The target is a putative Zn peptidase from Eubacteriales.

Target sequence, possibly a single domain of the protein: MKNVIHKSVEFLVKKHKTNNPFEIASAENIIVIEEPLGSINGYYNKFVRQKMIHVNSDLSYSKQLFTCGHELGHAIHHPNANTPFLMNNTFYSINKLERQANMFAAQLLIPADIFIYYEGYSFEHISKAEYIPIELLKLRYEMLTSYYNCL

Starting nanobody, numbered sequentially rather than by an antibody scheme: QVQLVESGGGSVQAGGSLRLSCAASGSVSNILMMGWYRQAPGKQRELVAAIFRNGQILYADFVKGRFTISRDNAKNTVYLQMNSLKPEDTAVYYCKALLLTPDEDGILLSYWGQGTQVTVSS

Computed backbone of the complex, before any changes:
């Protein structure tokens, strides 16, 4: 069985000719709301058949990008779940659904050739240089060493 | 800690084919990616194709479907099937393995083979 997350990311990127989760969400009829959320990075919900992604407007752009990618993962793979994103400014996965949403964001936003480009560097260095949350970078590396866990 | 041995290079007429092989030995369980690079005289070494441990493949744009990378996991060997060869494909072809060092400070390191000459005559 092929990995469902990898296939869905490939499909969406090919269909919409972008890896930008804000653009993909718009094209998929998902409303994205940027609003202050205090310590919460964002969340996904569905209200009266309308999918909505909420992104904390107080985050840096790079954190908003990865947050939107994570919530898009919920919108695509967990459409009927209300799964608030409660990680304290990190993309550290705490359960299966959150891990799957992180895998979606990592697949969408972290190209495999980043590890080729950064030969001789640590993950901490790459994370700082590319504005990538280190937990998602580590997850992307794991995904390249094995099949996805979400089938 | 990883040793790479290339084979399969040689001379061929334009339009011909060659198959390169790269056998990996040593600490092969930590390899993230194996790939082929080439270097023509006076030029920088450039990626041709790479295969990741999960099976994801990358090709350089100049390949344009002429080359195919594949892997035999039982032999820890990667192959580069080169079809429709052109004189501009003349280069030394190097095998590369990329891995993460196992300690907590993990650094991406590469190991290179010795290279194999490919010569394509017009």
């Amino acid at each position: 069985m092929k990995n469902v997350i990898h296939k869905s990311v490939e499909f969406l990127v090919k269909k919409h000719k972008t890896n930008n989760p804000f653009e993909i969400a718009s094209a998929e009829n998902i409303i994205v709301i940027e609003e202050p959320l205090g310590s919460i990075n964002g969340y996904y919900n569905k209200f009266v058949r309308q999918k909505m992604i909420h992104v904390n407007s107080d985050l840096s752009y790079s954190k908003q990008l990865f947050t939107c990618g994570h919530e898009l993962g919920h919108a695509i793979h967990h459409p009927n779940a209300n799964t608030p994103f409660l990680m304290n400014n990190t993309f550290y996965s705490i359960n299966k659904l959150e891990r799957q949403a992180n895998m979606f964001a990592a697949q969408l936003l972290i190209p495999a050739d980043i590890f080729i480009y950064y030969e001789g560097y640590s993950f901490e260095h790459i994370s700082k240089a590319e504005y990538i949350p280190i937990e998602l970078l580590k997850l992307r590396y794991e995904m390249l060493t094995s099949y996805y866990n979400c089938l | 800690q990883v040793q790479l041995v290339e084979s399969g290079g040689g001379s061929v007429q334009a339009g011909g084919s060659l198959r390169l092989s790269c056998a990996a030995s040593g600490s092969v369980s930590n390899i993230l990616m194996m790939g082929w690079y080439r270097q023509a005289p006076g030029k920088q070494r450039e990626l041709v194709a790479a295969i990741f441990r999960n099976g994801q493949i990358l090709y350089a744009d100049f390949v344009k479907g002429r080359f195919t990378i594949s892997r035999d996991n039982a032999k820890n060997t990667v192959y580069l099937q080169m079809n429709s060869l052109k004189p501009e494909d003349t280069a030394v072809y190097y095998c590369k393995a990329l891995l993460l060092t196992p300690d907590e400070d993990g650094i991406l390191l590469s190991y290179w083979g010795q290279g194999t000459q490919v010569t394509v005559s017009s």

All structures and effects on binding described here are computed predictions, not measurements.

## Variant 1: L100V

Leu100, in the nanobody's CDR3, packs against target residues Phe123 and Tyr141. Shortening it to valine is predicted to strengthen binding, and this variant becomes the parent. Valine keeps these contacts while the surrounding loop adjusts: Gly106 gains a backbone hydrogen bond with target Phe123, Leu108 reaches target Tyr118, and Ile107 leaves target Gly120 and Tyr121. A smaller hydrophobic side chain may let the loop settle more favorably.

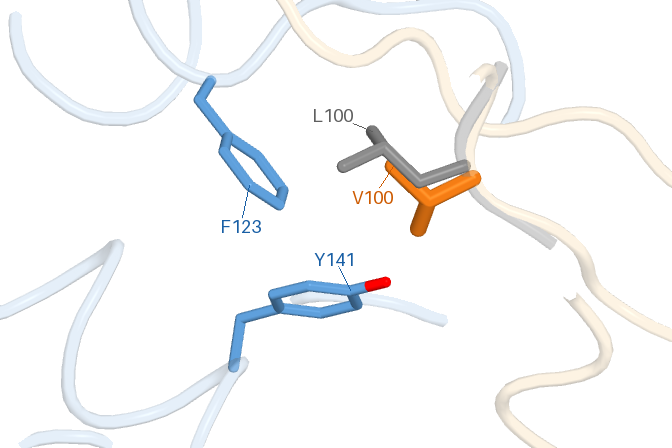
L100V beside Phe123 and Tyr141, with the old side chain in gray, the new one in orange and target residues in blue. Each close-up shows one of several predicted models, with close polar atoms joined by dashes; the text goes by what most predictions agree on, which may be fewer bonds.

## Variant 2: S110R

Ser110 of CDR3 rests against target Glu119 and hydrogen-bonds to it. With arginine here, the predicted effect is negative. A salt bridge to Glu119 forms, but it apparently does not compensate for losing serine's compact hydrogen bond, perhaps because nanobody Lys96 already pairs with that charge.

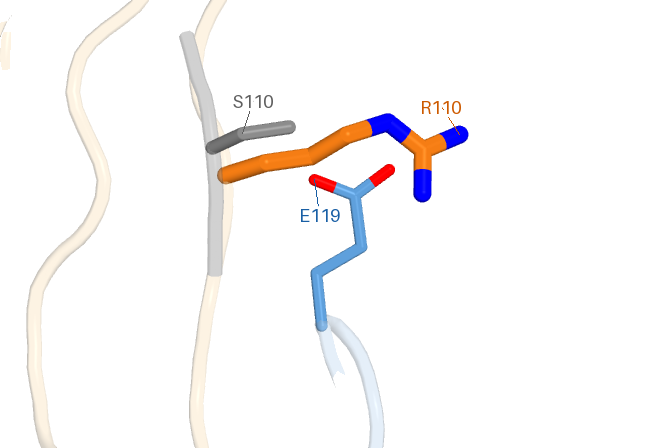
S110R beside target Glu119.

## Variant 3: D105S

Asp105 in CDR3 contacts target Phe123 through a backbone hydrogen bond. Replacement by serine leaves predicted binding about the same, so the parent is retained. Ser105 only grazes target Ser122 and Phe123, suggesting that neither the charge nor that bond contributes much.

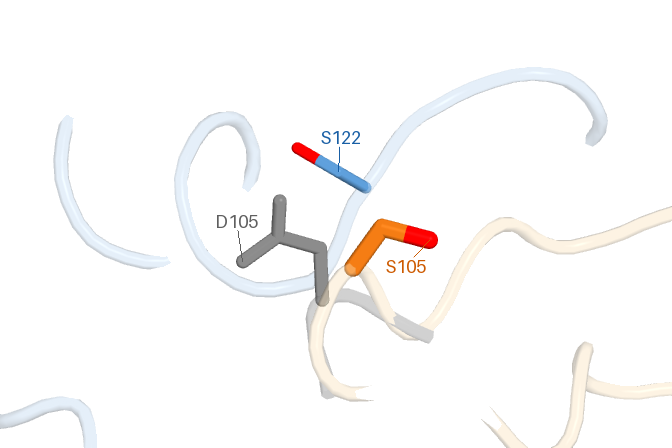
D105S near target Ser122.

## Variant 4: S110I

Isoleucine now replaces Ser110, the hydrogen-bond partner of target Glu119. This is expected to reduce affinity. Ile110 still touches the glutamate but cannot bond to its carboxylate, and nanobody Leu98 loses contact with target Ile116. Together with S110R, this points to a preference for a small polar side chain.

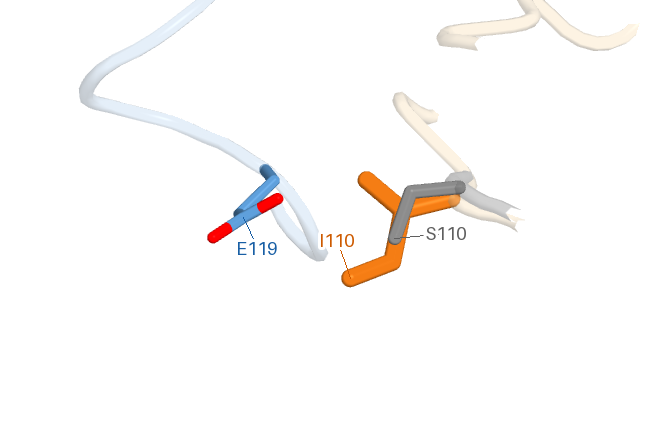
S110I beside target Glu119.

## Variant 5: I107L

In the parent, Ile107 of CDR3 lies against target Ser122. Exchanging it for leucine has a neutral predicted effect. The contact moves to target Tyr121, and the two similarly sized hydrophobic residues seem to serve equally well.

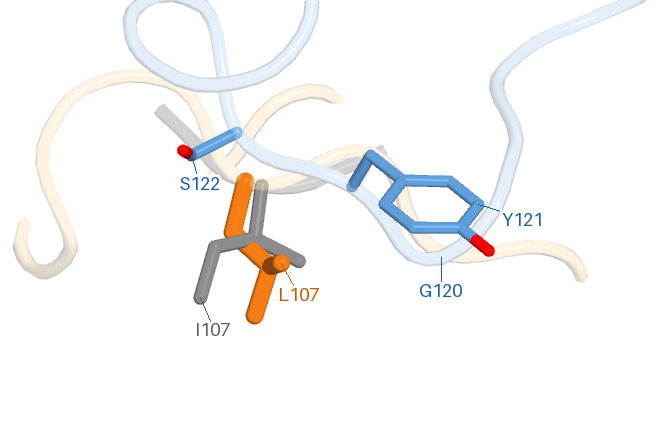
I107L alongside target Gly120, Tyr121 and Ser122.

## Variant 6: N54S

Asn54 in CDR2 packs against target Met143 and Leu144, hydrogen-bonds to the backbone of Met143, and pairs its own backbone with that of Leu144. Serine produces no appreciable change in predicted affinity. It gives up Met143 but retains the packing and backbone bond with Leu144, which are probably the more important interactions.

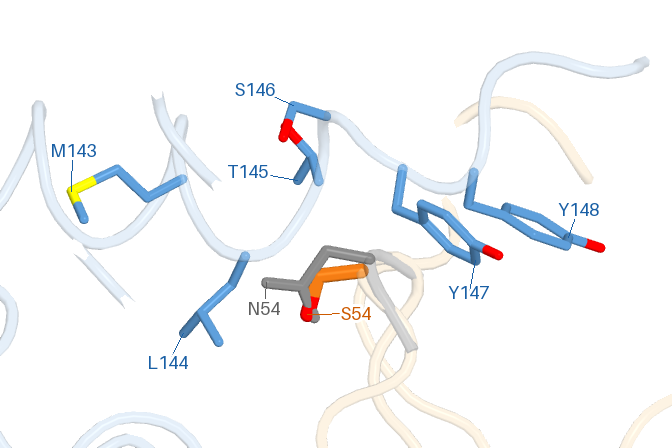
N54S next to the target segment from Met143 to Tyr148.

## Variant 7: N54F

The same Asn54, set against target Met143 and Leu144, is changed to phenylalanine. The replacement is predicted to weaken binding greatly. No reliable bound arrangement emerges, so new contacts cannot be assigned. Since serine is tolerated, a plausible explanation is that the ring is too bulky for this close approach to the target backbone.

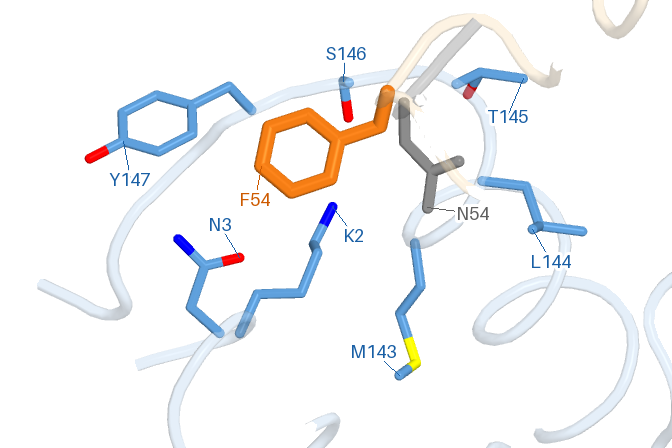
N54F with target Lys2, Asn3 and the segment from Met143 to Tyr147.

## Variant 8: R53A

Arg53 of CDR2 touches target Thr145. Trimming it to alanine makes little difference to predicted binding. Alanine still contacts Thr145, implying that arginine's length and charge add little.

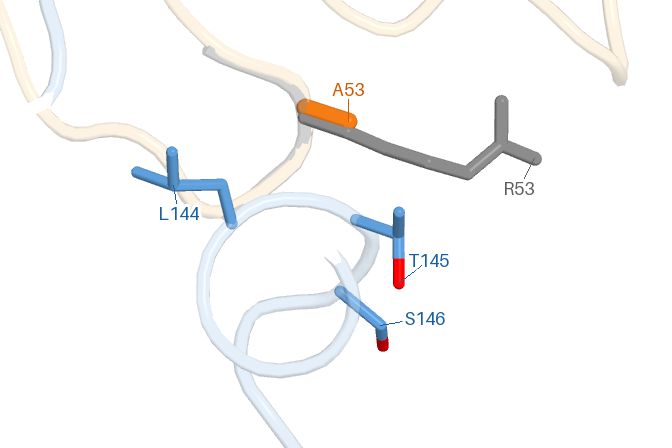
R53A near target Leu144, Thr145 and Ser146.

## Variant 9: G106P

Gly106 in CDR3 forms a backbone hydrogen bond with target Phe123. With proline in its place, expected affinity is essentially unchanged. The bond persists, Pro106 and Leu108 both pack against Phe123, and Asp105 gains hydrogen bonds to target Ser122 and the backbone of target Glu124. Nanobody Ser110, however, loses its packing against target Glu119, which may offset these gains.

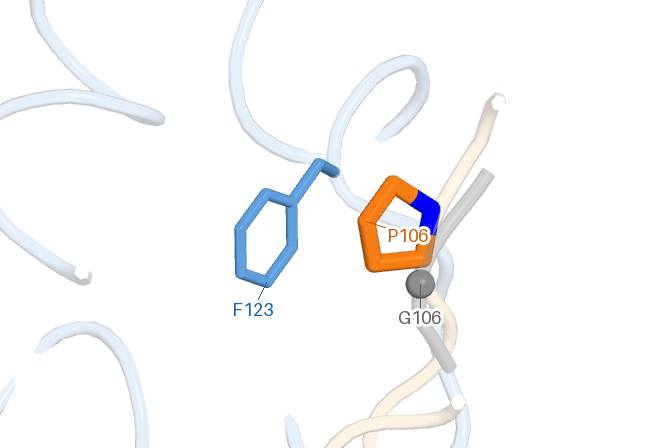
G106P beside target Phe123.

## Variant 10: I107R

Ile107, which contacts target Ser122, is replaced by arginine. The predicted effect is strongly negative. Arg107 lies against target Gly120 and Tyr121 without forming a salt bridge, and the interface shifts more widely. Nanobody Leu32, Gln56 and Leu98 lose target Phe115, Leu144 and Ile116, respectively, and new contacts, including a hydrogen bond from the Leu99 backbone to target Tyr141, evidently do not compensate. Unlike leucine, the long charged side chain may disturb how the loop sits.

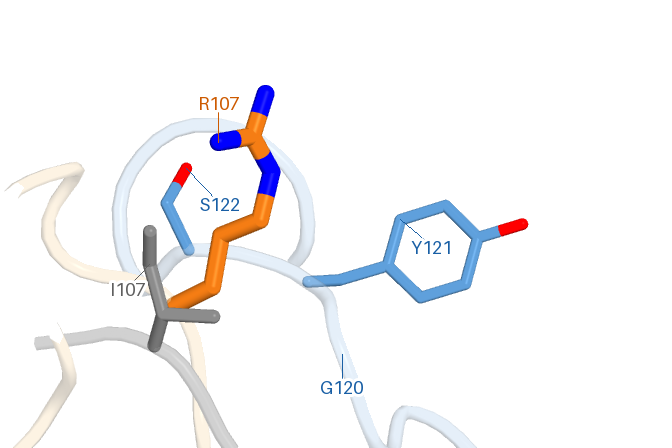
I107R alongside target Gly120, Tyr121 and Ser122.

## Variant 11: L108D

Leu108 of CDR3 packs against target Phe115, Tyr118 and Glu119, while its backbone hydrogen-bonds with target Gly120 and Tyr121. Aspartate here is expected to reduce affinity sharply. Asp108 makes only marginal contact and loses the backbone bonds. Despite some new contacts elsewhere, nanobody Leu32 and Leu98 also leave Phe115, and Leu98 leaves target Ile116. Leucine probably anchors the loop, whereas a carboxylate suits neither the aromatic surface nor the nearby glutamate.

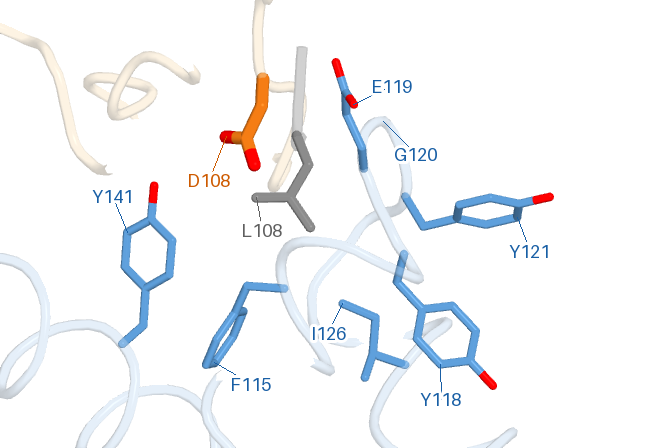
L108D among target Phe115, Tyr118, Glu119, Gly120, Tyr121, Ile126 and Tyr141.

## Variant 12: G106L

Leucine replaces Gly106, whose contact is its backbone bond with target Phe123. The predicted effect is positive, and G106L joins L100V in the parent. Leu106 preserves the bond and packs against target Phe123 and Lys138, while Leu108 also gains contact with Phe123. Proline brought similar packing on Phe123 without benefit, so leucine's advantage may lie in reaching Lys138 while sparing the contacts of Ser110.

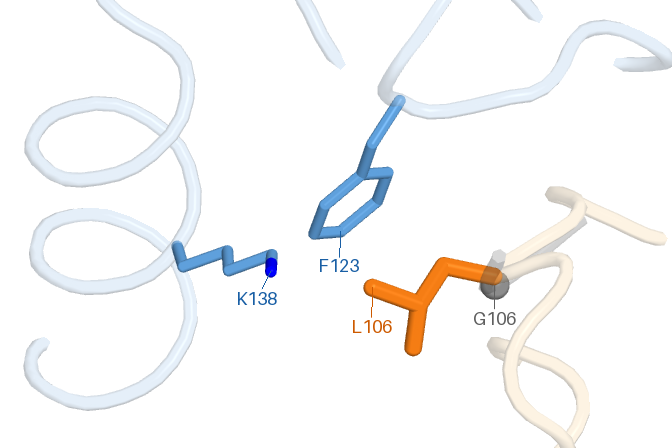
G106L with target Phe123 and Lys138.

## Variant 13: R53Y

Arg53, in contact with target Thr145, is next exchanged for tyrosine. Predicted binding stays level with that of the parent. The ring touches Thr145 and finds no further partner. As with alanine, the position appears largely indifferent to side-chain size and charge.

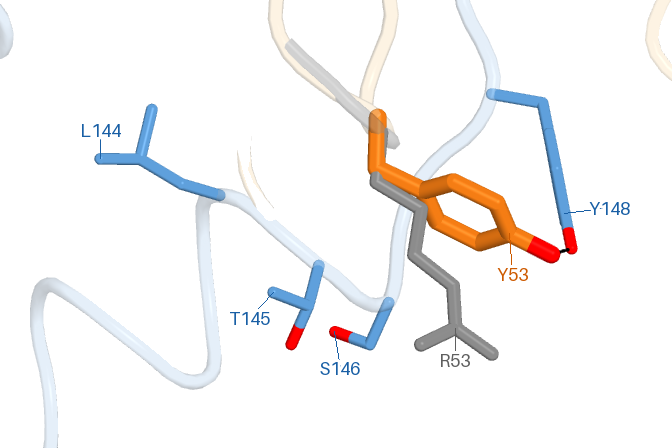
R53Y near target Leu144, Thr145, Ser146 and Tyr148.

## Variant 14: V100S

The parent's Val100 sits against the rings of target Phe123 and Tyr141. Changing it to serine is predicted to weaken binding substantially. Ser100 touches and hydrogen-bonds to Tyr141 but loses Phe123, and nanobody Leu108 loses target Tyr118. The earlier gain from valine therefore seems to depend on keeping enough nonpolar surface to engage both rings.

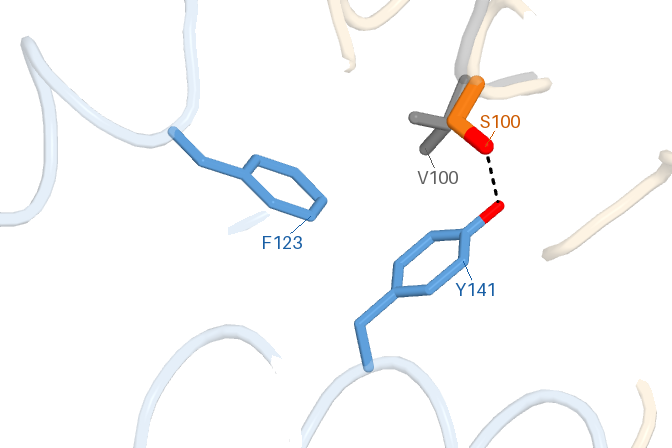
V100S beside target Phe123 and Tyr141.

## Variant 15: M33F

Met33 in CDR1 packs against target Ile116. A reduction in affinity is expected when phenylalanine takes its place. Phe33 keeps the contact, but nanobody Phe52 and Leu98 both lose theirs with Ile116. The rigid ring probably crowds neighbors that flexible methionine accommodates.

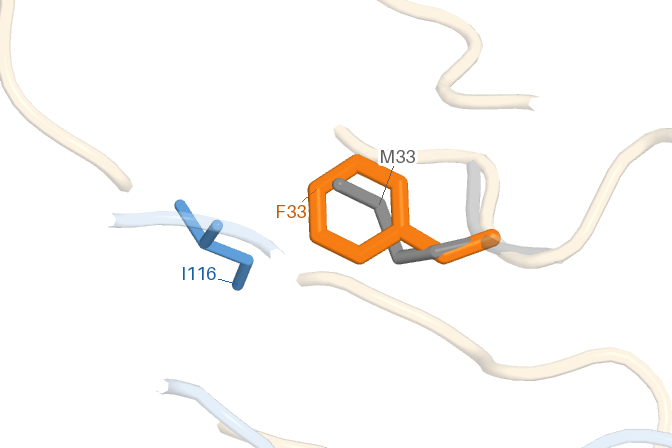
M33F beside target Ile116.

## Variant 16: Q56E

Gln56 of CDR2 rests on target Leu144. Replacement by glutamate is expected to enhance affinity, and it is carried forward. Glu56 retains Leu144 and adds packing against target His6, a hydrogen bond to target Gln107 and a salt bridge with target Arg140. The likely advantage is a complementary charge introduced with almost no change in shape.

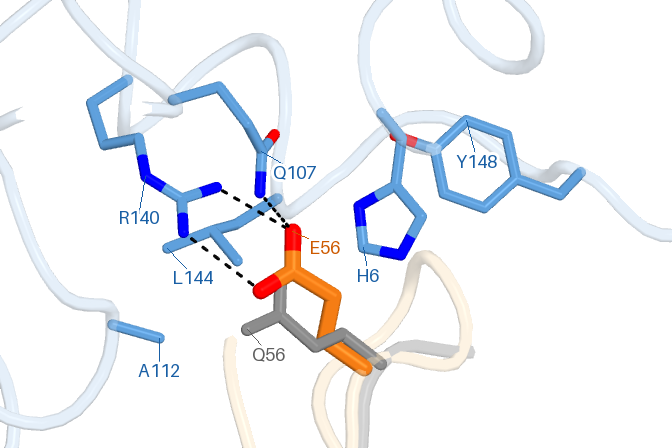
Q56E among target His6, Gln107, Ala112, Arg140, Leu144 and Tyr148.

## The final design and the target's preferences

The best design overall is L100V+G106L+Q56E. It is predicted to bind much more strongly than the starting nanobody, with a confidently modelled interface.

Final sequence: QVQLVESGGGSVQAGGSLRLSCAASGSVSNILMMGWYRQAPGKQRELVAAIFRNGEILYADFVKGRFTISRDNAKNTVYLQMNSLKPEDTAVYYCKALLVTPDEDLILLSYWGQGTQVTVSS

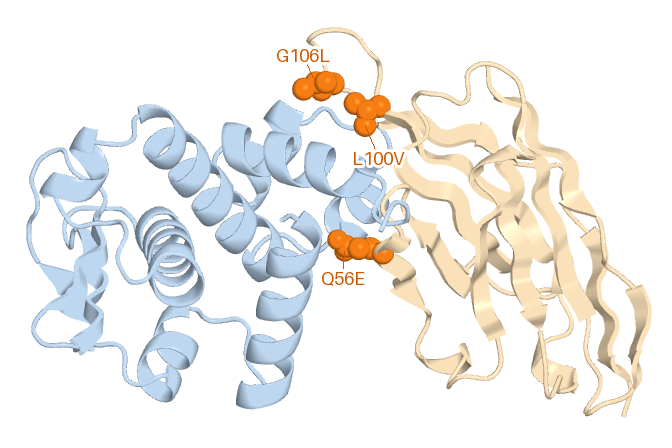
The final complex, with the target in pale blue, the nanobody in pale orange and side chains that differ from the start as orange spheres.

The predictions favor hydrophobic coverage of the target's Phe115, Ile116, Tyr118, Phe123, Tyr141 and Leu144. On the nanobody, this means compact valine at 100, leucine at 106 and 108, and flexible methionine at 33, supported by Leu32, Phe52 and Leu98, which were not varied. Backbone hydrogen bonds hold CDR3 against target Gly120, Tyr121 and Phe123, and CDR2 against target Leu144.

Polar residues are favored where they fit a specific partner: glutamate at 56 for target Arg140 and Gln107, and serine at 110, alongside Lys96, for target Glu119. Nanobody position 54 accepts small polar residues, 107 accepts isoleucine or leucine, and 53 and 105 tolerate the replacements tried.

The predictions argue against serine at 100, aspartate at 108, arginine at 107, arginine or isoleucine at 110, and phenylalanine at 33 or 54. Across these variants, a new hydrogen bond or salt bridge is favored only when the existing packing and hydrogen bonds are preserved.